# Shaping a minibinder against PTS sugar transporter subunit IIA

Our target was subunit IIA of a bacterial PTS sugar transporter. Its site combined loops, strand residues and a helical face, with nonpolar patches bordered by charged side chains.

The target sequence: MKIIDLLDPKRVVPSMQAANKRGVLEEMAAVLVSGHQEVTQANVVEVLLDRERLGSTGIGDNIAIPHGKVPQLSRMLLAFGRSVKGVDFDSMDGKPSHLFFVLLAPVNSTGLHLKALAKISRMLMSQVFRDSLMKSGGPEDILRLISEKDAEF

The starting binder, 63 residues long: MIDEEFKEELKEAADEDGASEEEKEFGYVLAYFYLNDNPEEVDNEFARKLYEKLKKFLESRRQ

Every structure and binding outcome here was computed, and none was measured.

At the outset, the binder's second helix supplied most of the interface, helped by the first and third. Each step applied one or more swaps to the best design so far.

## Step 1: Phe6Val + Asn38Thr + Arg61Ile

Under these swaps, the predicted interface became weaker. Binder Phe6 had rested against target Leu114 and Ala118, binder Asn38 had grazed the site, and binder Arg61 had paired with target Asp61. The variant could not be placed reliably, leaving the cause open.

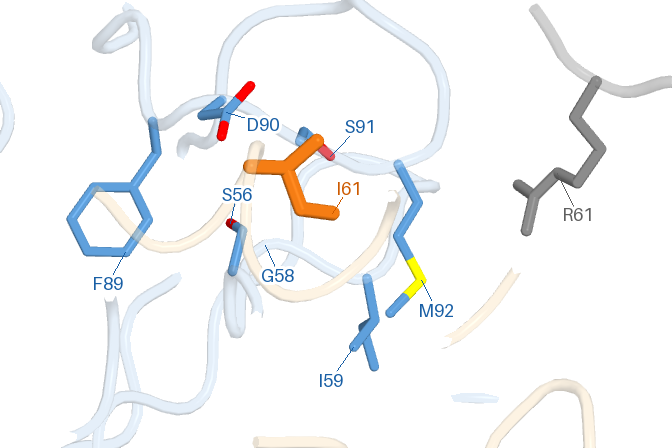
Arg61Ile laid onto the earlier pose, with the old side chain gray, the new one orange, and target residues including Ile59 and Met92 blue. Throughout, dashed lines are the polar contacts of just the one model drawn; the text follows the consensus of the predictions, so the two can differ.

## Step 2: Lys11Glu + Glu25Lys + Phe26Trp

Predicted binding improved after this trio, which was carried forward. Binder Glu25 had faced a like charge in target Asp61; lysine formed a salt bridge there and hydrogen-bonded to the target's Ile59 backbone. Binder Trp26, with a ring NH that phenylalanine lacks, bonded to the target's Ala118 backbone. Both also reached target Met125, and either could explain the gain. Binder position 11 made no lasting contact.

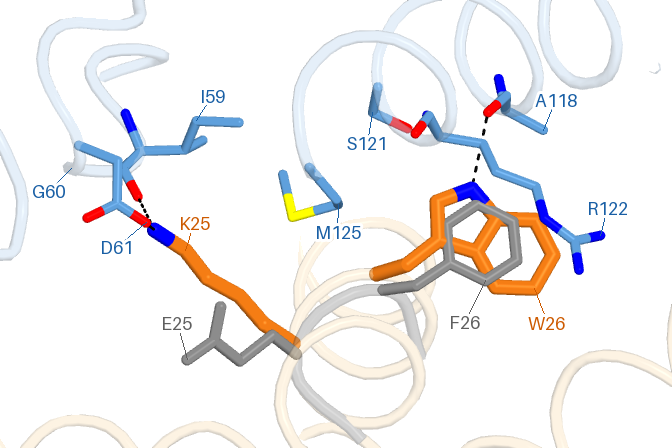
Phe26Trp and Glu25Lys with target Ile59, Asp61, Ala118 and Met125.

## Step 3: Val29Leu + Phe33Met

With this pair, the binder's modelled hold loosened greatly. Binder Val29 and Phe33 had both touched target Ile59, the ring also meeting target Thr57, Ile65 and His67. No dependable pose emerged, but both replacements were nonpolar, suggesting that shape mattered here.

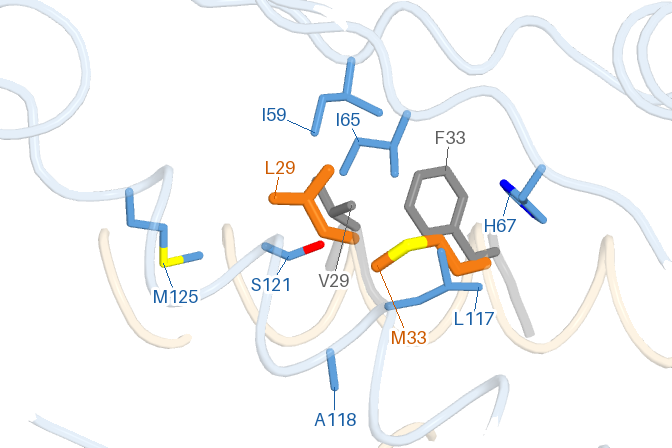
Phe33Met and Val29Leu with target Ile59, Ile65 and His67.

## Step 4: Tyr34Asp + Arg61His

The computed verdict on these swaps was a large loss. Binder Tyr34 had covered target Leu114, and binder Arg61 had bridged to target Asp61. The new contacts were uncertain, though a carboxylate would plausibly make a poor neighbour for leucine.

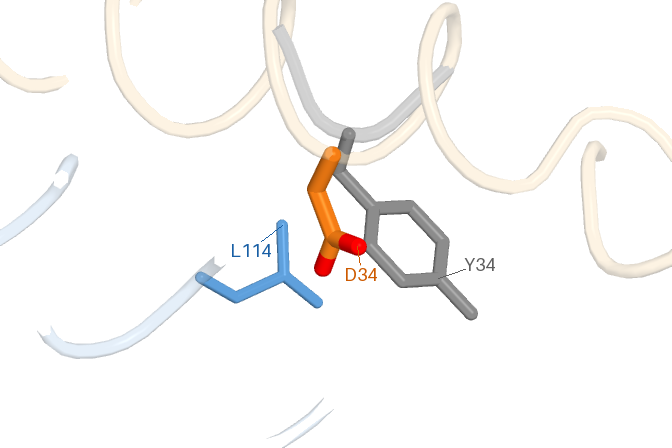
Tyr34Asp beside target Leu114.

## Step 5: Leu30Lys + Asp37Val

This mutant was predicted to be strongly affinity-reducing. Binder Leu30 had lain against target Ala118, while binder Asp37 had made a salt bridge to target Arg51 and a hydrogen bond to target His67. Adding charge at a nonpolar spot or removing it at a polar one could each have hurt; there was no trustworthy pose to consult.

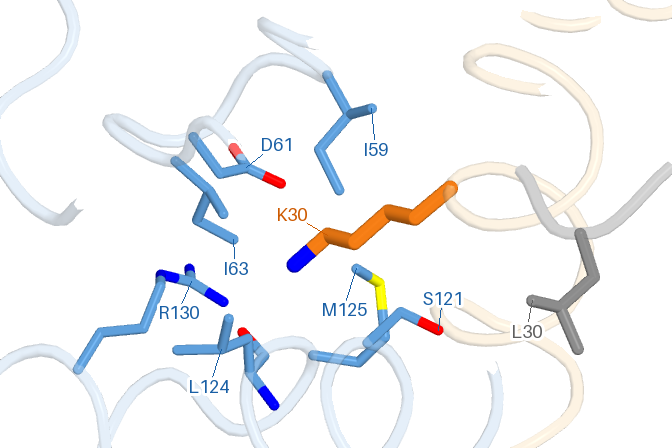
Leu30Lys laid onto the earlier pose, with target Ile59, Asp61, Ser121 and Met125.

## Step 6: Met1Tyr + Phe33Leu

In this variant, predicted recognition of the target was about the same, and neither swap was kept. Binder position 1 brushed target Thr110 either way. Binder Leu33 retained only target Ile59 among the ring's partners, and binder Lys25 lost its hydrogen bond. The contacts did not explain why this cost so little.

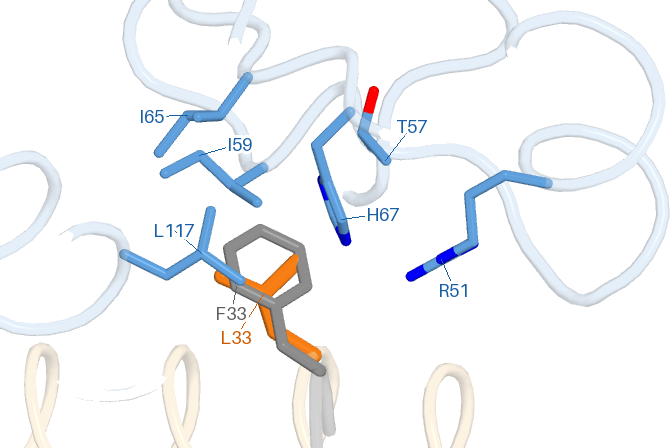
Phe33Leu with target Thr57, Ile59, Ile65 and His67.

## Step 7: Met1Asn + Trp26Tyr + Leu30His

Under these swaps, the modelled interface weakened and its geometry became uncertain. Binder Met1 had been peripheral, but Trp26 and Leu30 had both engaged target Ala118. Tyrosine may have missed tryptophan's hydrogen bond, or histidine may have been too polar beside alanine.

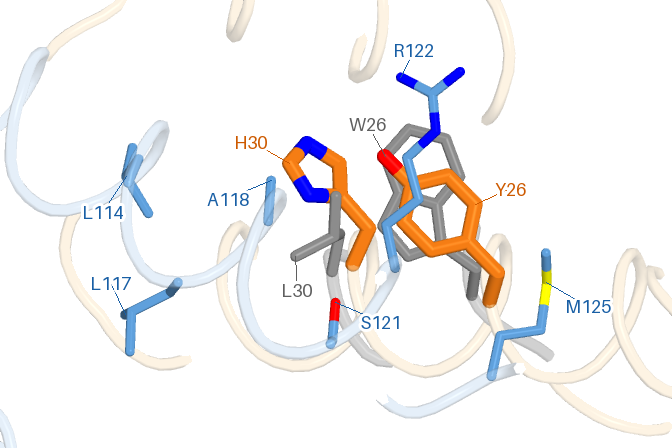
Trp26Tyr and Leu30His with target Ala118, Ser121, Arg122 and Met125.

## Step 8: Phe57Ala

Predicted binding improved after Phe57Ala, and the swap was kept. Neither side chain at this third-helix position steadily touched the target, so the effect was presumably indirect. Binder Tyr28 replaced binder Leu58 against target Met92, and binder Asp37 settled against target His67. Notice that binder Arg61 lost its salt bridge, which was apparently dispensable.

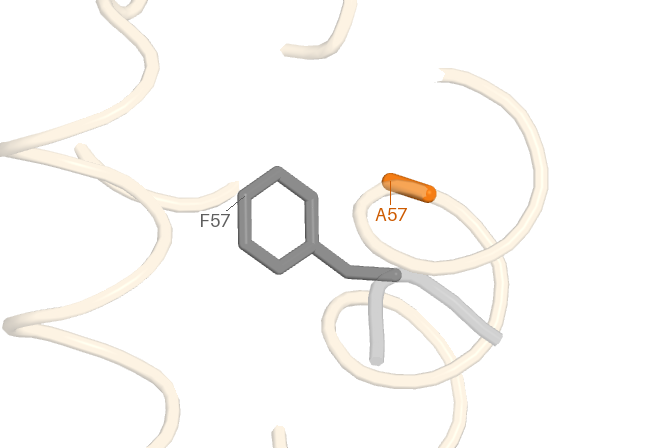
Phe57Ala, with the old binder laid onto the new pose and no target residue near enough to draw.

## Step 9: Phe6Val + Tyr32His + Asn38Val

With these three, the predicted hold loosened sharply, leaving no clear pose. Binder Tyr32 had touched target Gly55 and Met92 and hydrogen-bonded to the target's Ser56 backbone, a reach histidine may have lacked. Shrinking binder Phe6 beside target Leu114 could also have contributed, whereas binder Asn38 had only skimmed target Thr110.

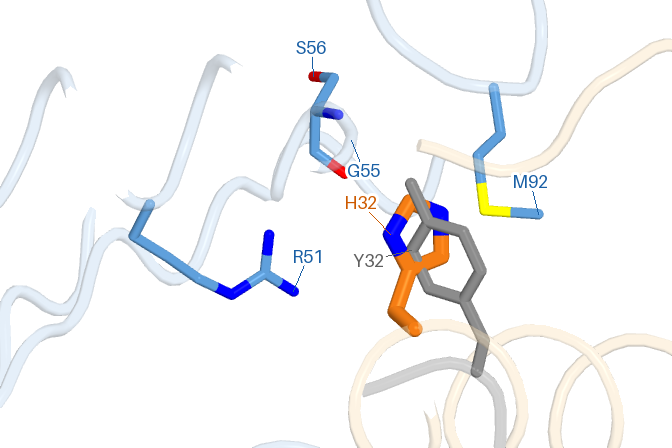
Tyr32His with target Gly55, Ser56 and Met92.

## Step 10: Asp37Asn

For Asp37Asn, the computed verdict was a large loss. Binder Asp37 had engaged target Arg51 and His67. Asparagine has a similar size and can hydrogen-bond, but cannot form a salt bridge. Although its placement was unresolved, this lone swap suggested that the negative charge mattered.

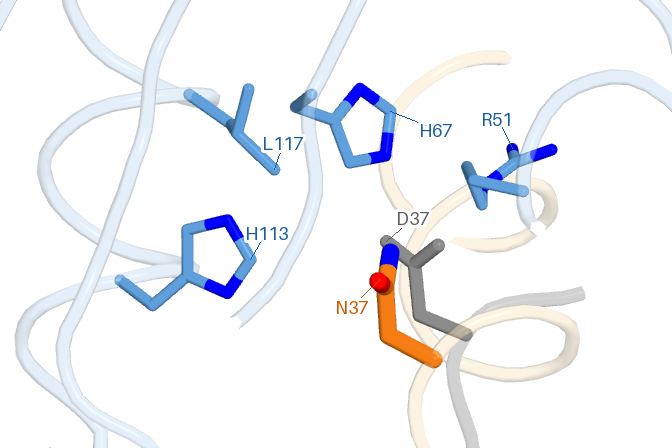
Asp37Asn with target Arg51 and His67.

## Step 11: Glu22Lys

Glu22Lys was classed as roughly affinity-neutral in the prediction and was not kept. Both binder side chains leaned on target Met125, probably through their carbon stems, which would explain the indifference to charge.

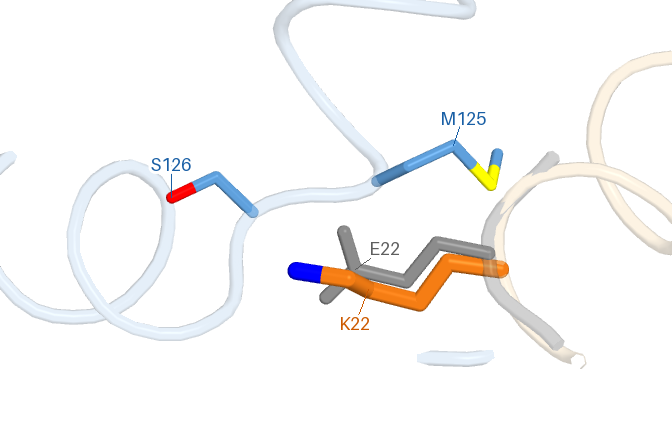
Glu22Lys with target Met125 and Ser126.

## Step 12: Phe6Met + Leu30Val

In this variant, predicted recognition was better, and it became the best design so far. On the first helix, binder Met6 stayed against target Leu114 and exchanged target Ala118 for Lys115. Binder Val30 preserved leucine's contact with target Ala118. The flexible methionine or the compact valine may have fitted this helical face more comfortably.

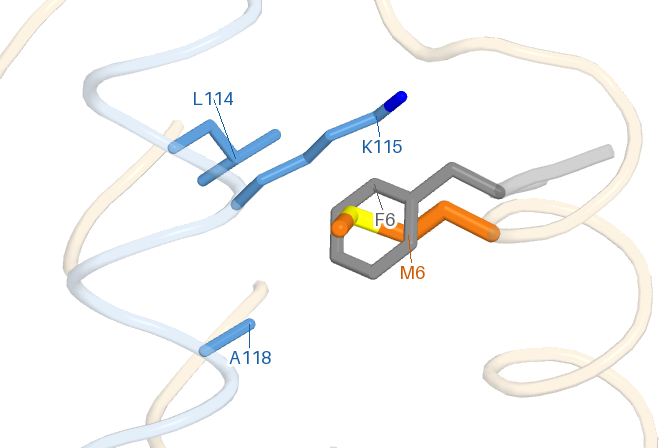
Phe6Met with target Leu114, Lys115 and Ala118.

## Step 13: Met6Asn + Phe33Leu

Under this pair, the predicted interface became much weaker. Binder Asn6 kept target Leu114 but left Lys115, which also lost its salt bridge to binder Asp3. Binder Leu33 merely grazed the site, and new contacts near the binder's N-terminus did not compensate. The earlier tolerance of Phe33Leu cast suspicion on the polar asparagine, though the background had since changed.

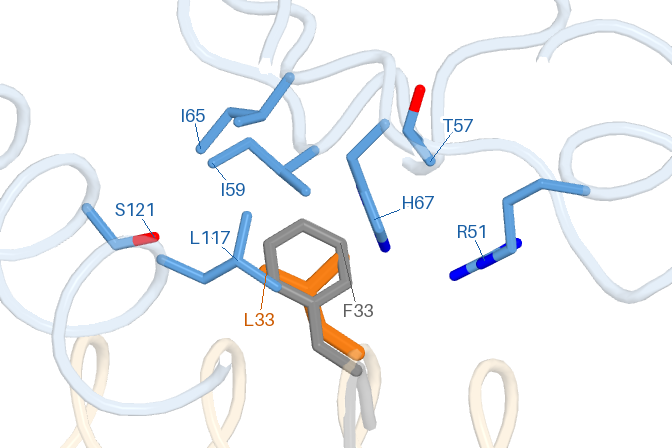
Phe33Leu with target Arg51, Ile59, His67 and Ser121.

## Step 14: Val30Glu + Tyr32His + Asp37Glu

Modelled binding deteriorated severely after these swaps, and no convincing arrangement remained. Any of them could have been responsible: binder Glu30 put charge where valine had met target Ala118, binder His32 shortened the reach toward target Ser56, and binder Glu37 lengthened the acid that had paired with target Arg51.

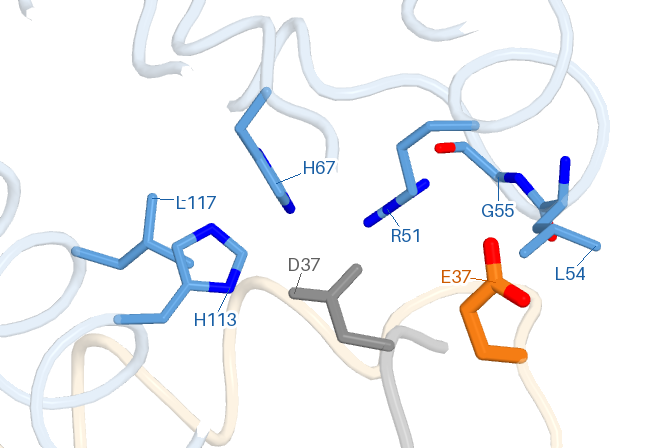
Asp37Glu laid onto the earlier pose, with target Arg51 and His67.

## Step 15: Glu22Ala + Lys25Arg + Asn36His

With this trio, the predicted hold was essentially unchanged, and none was kept. Binder Arg25 reproduced lysine's contacts, suggesting that either positive side chain suited target Asp61. Binder Ala22 nearly lost touch with target Met125, while binder His36 added a hydrogen bond to the target's Leu54 backbone. These effects may have been small or may have cancelled.

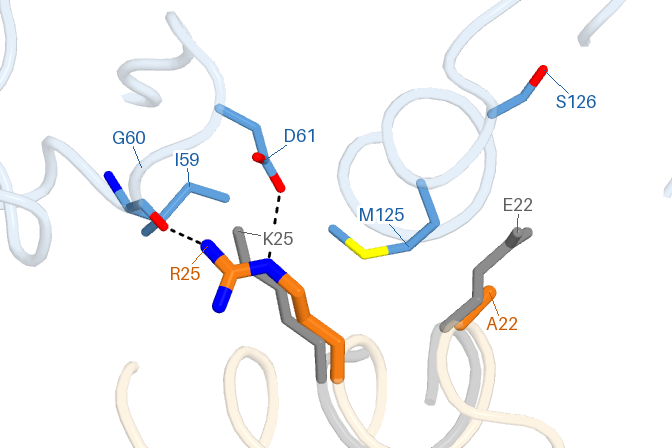
Lys25Arg and Glu22Ala with target Ile59, Asp61 and Met125.

## Step 16: Met6Arg + Trp26His + Tyr32Asn

The computed verdict on this set was a large loss. With no reliable pose, we could only infer why. Binder Arg6 introduced positive charge where methionine had met target Lys115, while binder His26 and Asn32 offered less surface than the rings that had covered target Met125 and Met92, respectively.

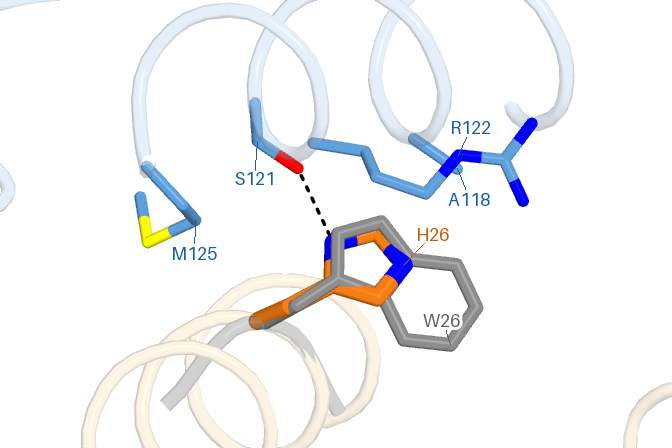
Trp26His with target Ala118, Ser121, Arg122 and Met125.

## Step 17: Glu21Pro + Trp26Phe

This mutant was predicted to be affinity-reducing. Binder Phe26 lost tryptophan's hydrogen bond to target Ala118, and both it and binder Glu22 lost contact with target Met125. That supported a role for tryptophan, although binder Pro21, itself without a stable contact, might have altered the helix.

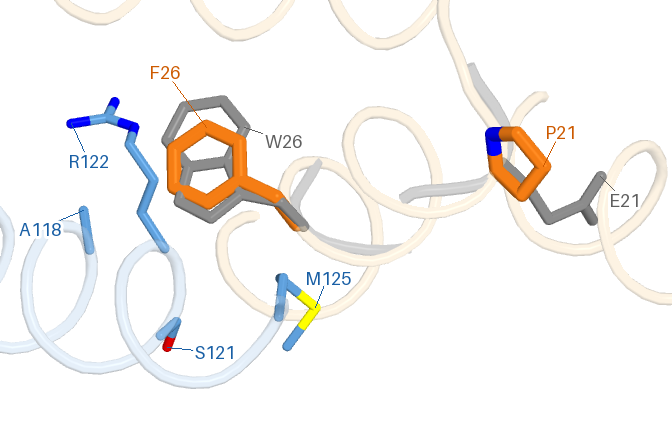
Trp26Phe and Glu21Pro with target Ala118, Ser121, Arg122 and Met125.

## Phe6Met + Lys11Glu + Glu25Lys + Phe26Trp + Leu30Val + Phe57Ala

The overall best design combined the swaps from steps 2, 8 and 12, and was predicted to bind far better than the start.

Its sequence: MIDEEMKEELEEAADEDGASEEEKKWGYVVAYFYLNDNPEEVDNEFARKLYEKLKKALESRRQ

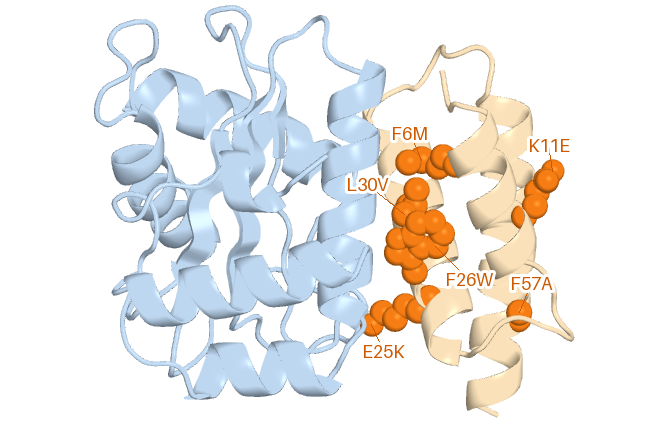
The final complex, with the target pale blue, the binder pale orange, and side chains that differ from the start as orange spheres.

So what did this target want? Along the binder's second helix, the predictions favored a positive side chain at 25 for target Asp61 and aspartate at 37 for target Arg51 and His67. Between them, they favored tryptophan at 26 and tyrosine at 32, rings that both covered surface and hydrogen-bonded to the target's backbone.

Nonpolar contacts completed the preferred interface: binder Val29 and Phe33 around target Ile59, binder Val30 on target Ala118, and binder Met6 and Tyr34 on target Leu114. Away from the interface, alanine was favored over phenylalanine at binder position 57.

The clearest predicted warning was against neutralizing binder Asp37. With less certainty, because the swaps came in groups, the predictions also discouraged an acid at binder position 25 or 34, polar or charged side chains at 6 and 30, and smaller replacements at 26 and 32.